The binder covered a largely helical surface of a sensor histidine kinase from Euryarchaeota, where methionines, leucines and aromatic rings lay among charged and polar side chains. It was a 112-residue nanobody that met this surface with its framework as well as its three CDR loops. Every structure and binding outcome described here was computed, and none was measured.

Target sequence: MATIDFADYTRNLLDFLSKSYFMESKSIKLNSKIGNVYLGMDTAMPLGMIINELVSNSLKHGFQNAVEGNVNVTLELNGNEFTLEVSDDGIGFPENVDFRKTTSLGLQLVTTLVDQINGTIELERTRGTSFKIHFKELKCKVKV

Starting nanobody: EVQLVESGGGLVQAGGSLRLSCVASGITLSIYGAAWYRQPPGNERDWVATILGGKTIYADSVKGRFTVSRDNAKNTLYLQMNSLEPEDTATYYCWDFGNIIWGQGTLVTVSS

Residues are numbered sequentially along each chain, without an antibody numbering scheme. Each round edited the parent sequence, meaning the best design up to that point.

Round 1 tried Ile57Gln in CDR2, where the isoleucine rested against target Thr112. Predicted binding weakened relative to the parent sequence. The glutamine kept that contact and added a hydrogen bond to target Gln116, which apparently did not repay the loss of a hydrophobic side chain.

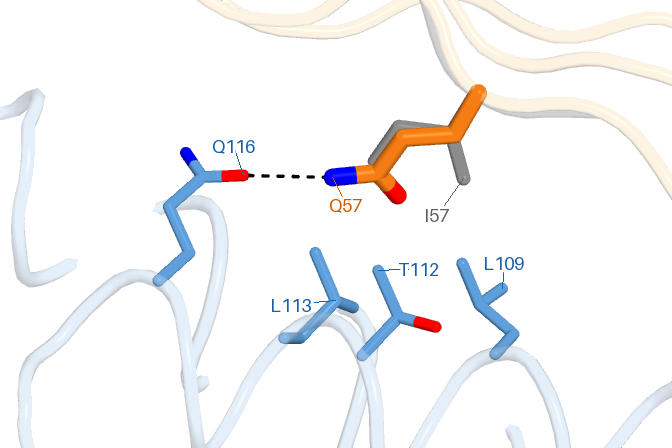
Ile57Gln, with the old side chain in gray, the new one in orange, and target Leu109, Thr112, Leu113 and Gln116 in blue. Here and below, any dashes link polar atoms that lie close in one sampled model; the discussion ignores those that don't recur across predictions.

Round 2 made Tyr32Phe in CDR1, whose ring lay on target Met41 and Met45. The prediction placed it below the parent sequence. Phenylalanine touched both methionines too, so the contacts did not explain why the hydroxyl mattered.

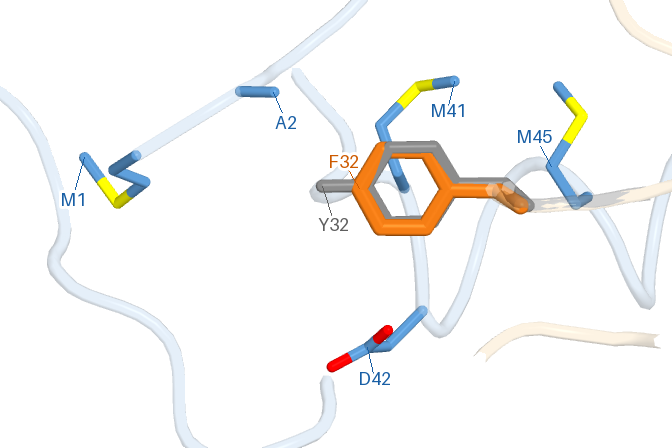
Tyr32Phe beside target Met41, Asp42 and Met45.

Round 3 combined Lys55Tyr/Ile57Thr in CDR2, where the lysine grazed target Gln116 and the isoleucine met target Thr112. The variant showed greatly reduced predicted binding. It could not be placed reliably on the target, leaving no contacts to interpret and no way to divide the blame.

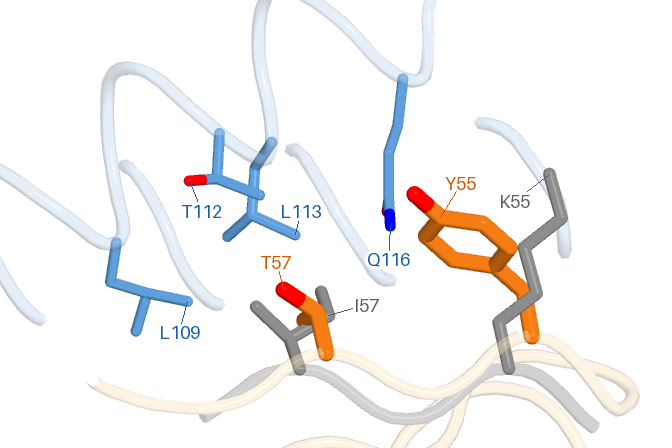
Lys55Tyr/Ile57Thr with target Leu109, Thr112, Leu113 and Gln116.

Round 4 introduced Gly53Arg at a CDR2 position with no lasting target contact. The computed verdict was favorable, and the edit entered the parent sequence. The arginine formed a salt bridge with target Asp42, while binder Leu52 lost its packing against target Pro46. Pairing with the acidic side chain probably outweighed that loss.

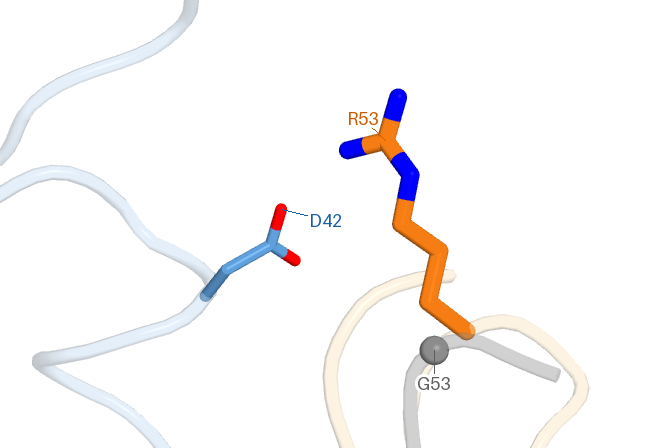
Gly53Arg and target Asp42.

Round 5 tested Ile57Thr alone, again replacing the isoleucine on target Thr112. The edit rendered the binder much weaker in the prediction. Threonine only brushed Thr112, and binder Trp47 and Ala59 both lost contact with target Leu105. Threonine is branched like isoleucine but shorter and more polar, so this site seemed to need nonpolar reach.

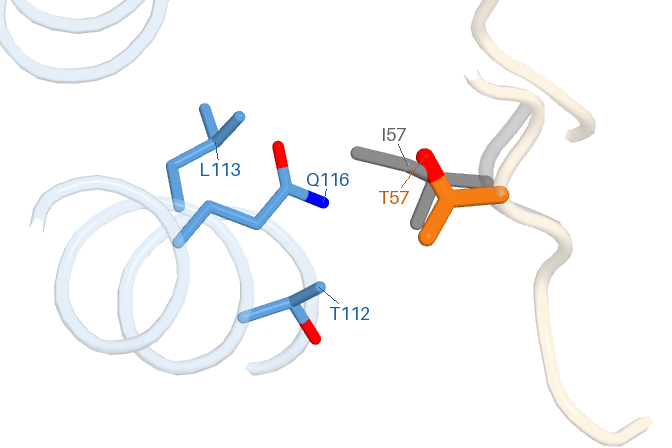
Ile57Thr near target Thr112, Leu113 and Gln116.

Round 6 made Leu52Phe in CDR2, where the leucine leaned on target Met49. Modelled binding fell relative to the parent sequence. The ring touched target Pro46 as well as Met49, and binder Trp95 gained target Leu13. These added contacts left the decline unexplained.

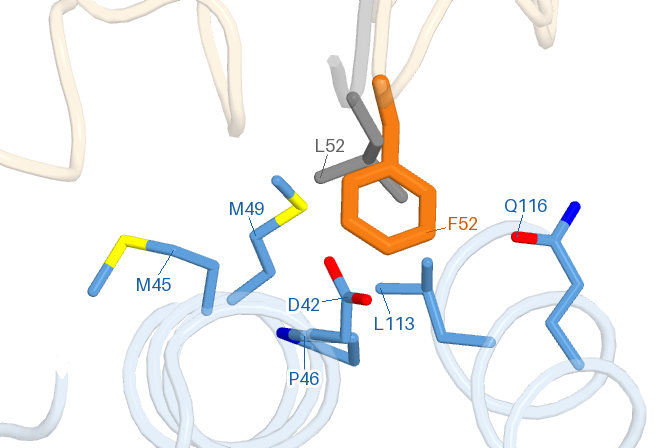
Leu52Phe among target Met45, Pro46, Met49 and their neighbors.

Round 7 paired Tyr32Pro/Gly98Glu. The tyrosine covered target Met41 and Met45, while the CDR3 glycine skimmed target Tyr9 and Met45. The computation put the pair far below the parent sequence. Proline made no stable contact, although Glu98 reached target Met41 and binder Arg53 settled against target Asp42. Removing the ring, constraining the backbone or bringing an acid near Asp42 could each have contributed.

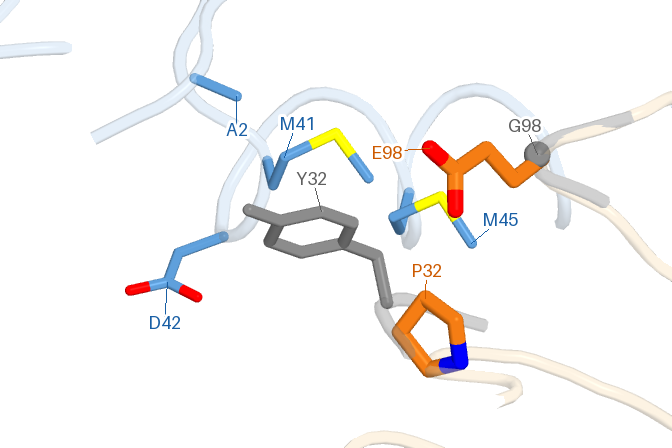
Tyr32Pro/Gly98Glu with target Ala2, Met41, Asp42 and Met45.

Round 8 tried Gly33Phe in CDR1, where the glycine had only faint contact with target Met49. The variant showed essentially unchanged predicted binding and was not kept. Phe33 took over target Met41 and Met45 as binder Tyr32 lost them, suggesting that one ring had simply substituted for another.

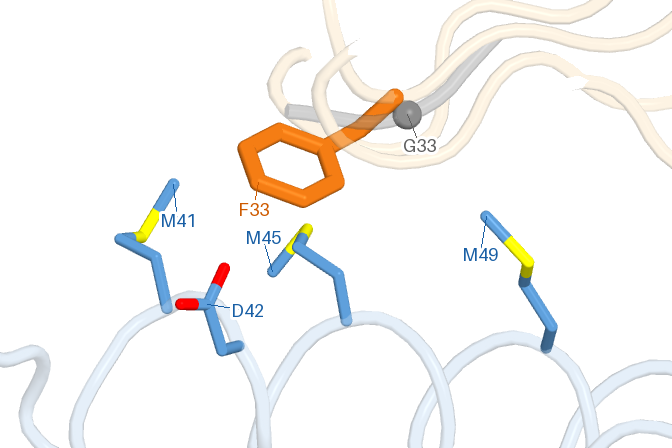
Gly33Phe beside target Met41, Asp42, Met45 and Met49.

Round 9 combined Ile57Gln/Ala59Val, at CDR2 positions touching target Thr112 and Leu105, respectively. The computed verdict was unfavorable. Gln57 again held target Thr112 and bonded to Gln116, but Val59 only grazed target Gln108. Binder Trp47 also lost target Leu105, while binder Leu52 regained target Pro46. The glutamine had been a setback on its own, so the valine's share was unclear.

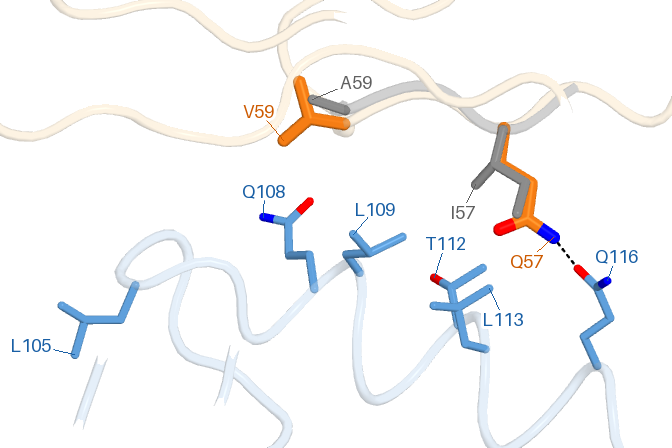
Ile57Gln/Ala59Val along target Leu105, Gln108, Thr112 and Gln116.

Round 10 made Phe97Leu in CDR3. The phenylalanine lay against target Gly48, Met49 and Asn52, and its backbone hydrogen-bonded to target Tyr9. The edit made the binder stronger in the prediction and was carried forward. Leucine kept the backbone bond and nestled against target Met45 and Met49. Binder Tyr37 and Trp95 gained target Met49, and Trp95 also reached target Asn52, while binder Leu52 and Ile100 lost target Met49 and Phe16, respectively. A smaller side chain may have let its neighbors close in on the helix.

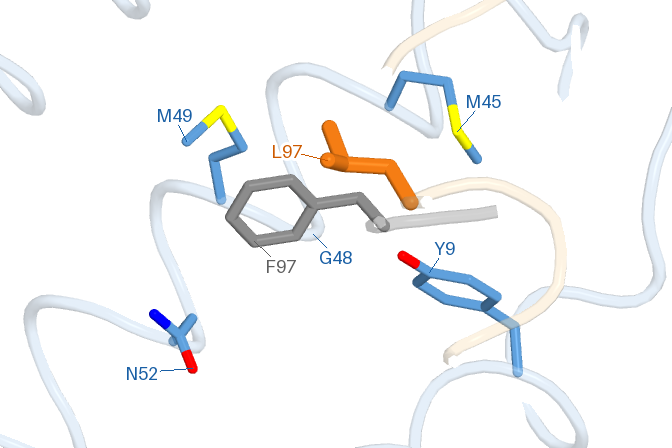
Phe97Leu with target Tyr9, Met45, Gly48, Met49 and Asn52.

Round 11 tested Ala59Tyr, replacing the methyl group that sat on target Leu105. Expected binding stayed about level, and the parent sequence was retained. The tyrosine made only glancing contact with target Thr103 and Gln108. Its bulk seemed to add little, and the alanine's contact seemed dispensable.

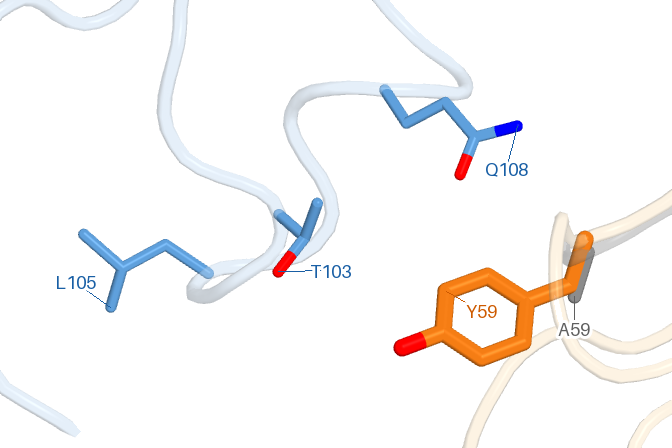
Ala59Tyr near target Thr103, Leu105 and Gln108.

Round 12 paired Leu52Ile/Lys55Met. By then the leucine only skirted target Met45, Pro46, Leu113 and Gln116, while the lysine lay against Gln116. The prediction ranked the pair far below the parent sequence. Ile52 met target Pro46 and Met55 kept target Gln116, so the contacts offered no clear cause. Either branching nearer the backbone or the lost charge might have been responsible.

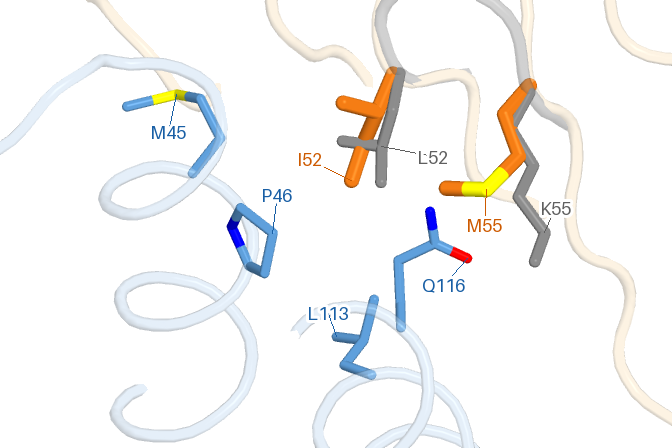
Leu52Ile/Lys55Met with target Met45, Pro46, Leu113 and Gln116.

Round 13 combined Leu97Ser/Gly98Lys. The leucine touched target Met45 and Met49 and bonded through its backbone to target Tyr9, while the glycine lightly met target Tyr9, Met41 and Met45. The variant showed improved predicted binding and became the parent sequence. Ser97 kept Met49 and the backbone bond and added a second hydrogen bond to Tyr9. Lys98 lay across Met41 and Met45, probably using its long hydrocarbon stem. Elsewhere, binder Tyr32, Ile57 and Asp60 gained target Asp42, Leu113 and Gln108, respectively, while binder Tyr37 and Trp95 left target Met49 and binder Ala59 left target Leu105. Neither edit could be credited alone.

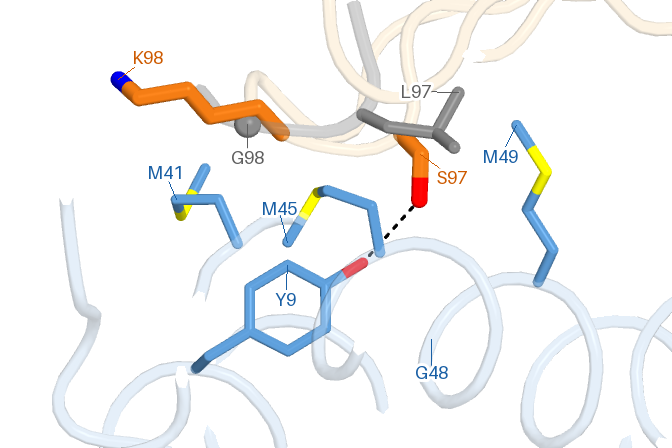
Leu97Ser/Gly98Lys among target Tyr9, Met41, Met45 and Met49.

Round 14 tried Ser97Phe, replacing the serine that bonded twice to target Tyr9 and touched target Met49. The modelled verdict was unfavorable. The ring lay on target Met49 and Asn52 but left only the backbone bond to Tyr9. Binder Ile57 and Asp60 lost packing with target Leu113 and Gln108, while binder Ala59 regained target Leu105. Serine's hydroxyl, its small size or both probably suited this site better.

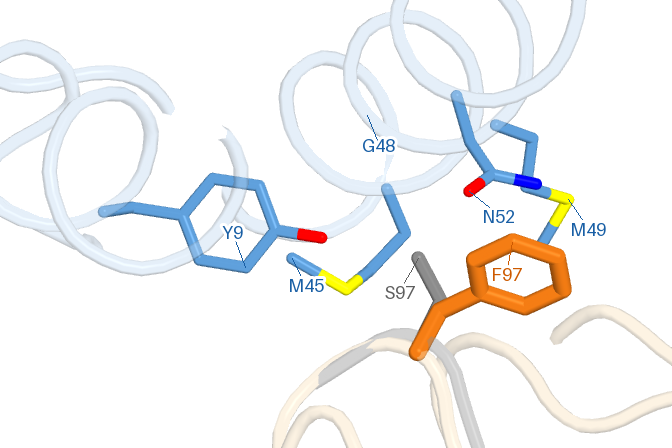
Ser97Phe with target Tyr9, Met49 and Asn52.

Round 15 made Arg53Tyr/Trp95Phe. The arginine paired with target Asp42, and the CDR3 tryptophan covered target Leu13 and Phe16. The edits rendered the binder far weaker in the prediction. Tyr53 lay against Asp42 and bonded to its backbone but could form no salt bridge, and Phe95 merely brushed target Asn52. Among other shifts, binder Glu44 lost its salt bridge to target Lys60, which gained a bond to the backbone of binder Arg45. Lost charge pairing and lost aromatic coverage were both plausible causes.

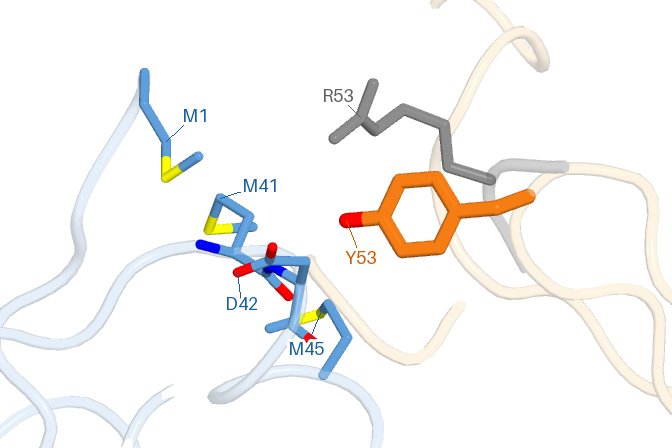
Arg53Tyr beside target Met1, Met41, Asp42 and Met45.

The best design came from round 13 and carried Gly53Arg/Phe97Ser/Gly98Lys relative to the start. Its predicted binding was far better than the starting nanobody's, and its interface was modelled with confidence.

Final nanobody: EVQLVESGGGLVQAGGSLRLSCVASGITLSIYGAAWYRQPPGNERDWVATILRGKTIYADSVKGRFTVSRDNAKNTLYLQMNSLEPEDTATYYCWDSKNIIWGQGTLVTVSS

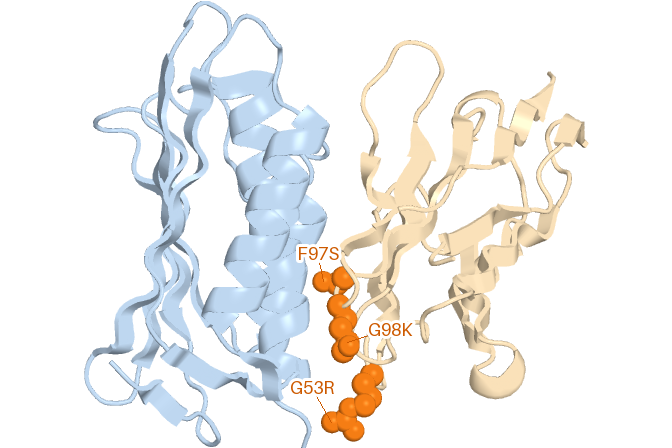
The final complex, with the target in pale blue, the binder in pale orange and the side chains that differ from the start as orange spheres.

Overall, the predictions favored nonpolar cover for the target's methionines, flanked by specific polar pairs. Target Met41 and Met45 suited tyrosine at binder position 32, joined by lysine at 98, although that lysine was never tested alone. Target Asp42 suited arginine at 53, target Tyr9 a small hydrogen-bonding residue at 97, and target Thr112 and Leu113 a hydrophobic isoleucine at 57. Binder Trp95, Ile100 and Trp102 covered the patch around target Phe16. Framework Tyr37, Glu44 and Trp47, none of them varied, engaged target Glu53, Lys60 and Leu109, respectively.

The predictions disfavored polar replacements at binder position 57 and phenylalanine at 32, 52 or 97. The pairs Tyr32Pro/Gly98Glu, Leu52Ile/Lys55Met and Arg53Tyr/Trp95Phe were strongly disfavored, and extra aromatic bulk at 33 or 59 brought no predicted gain.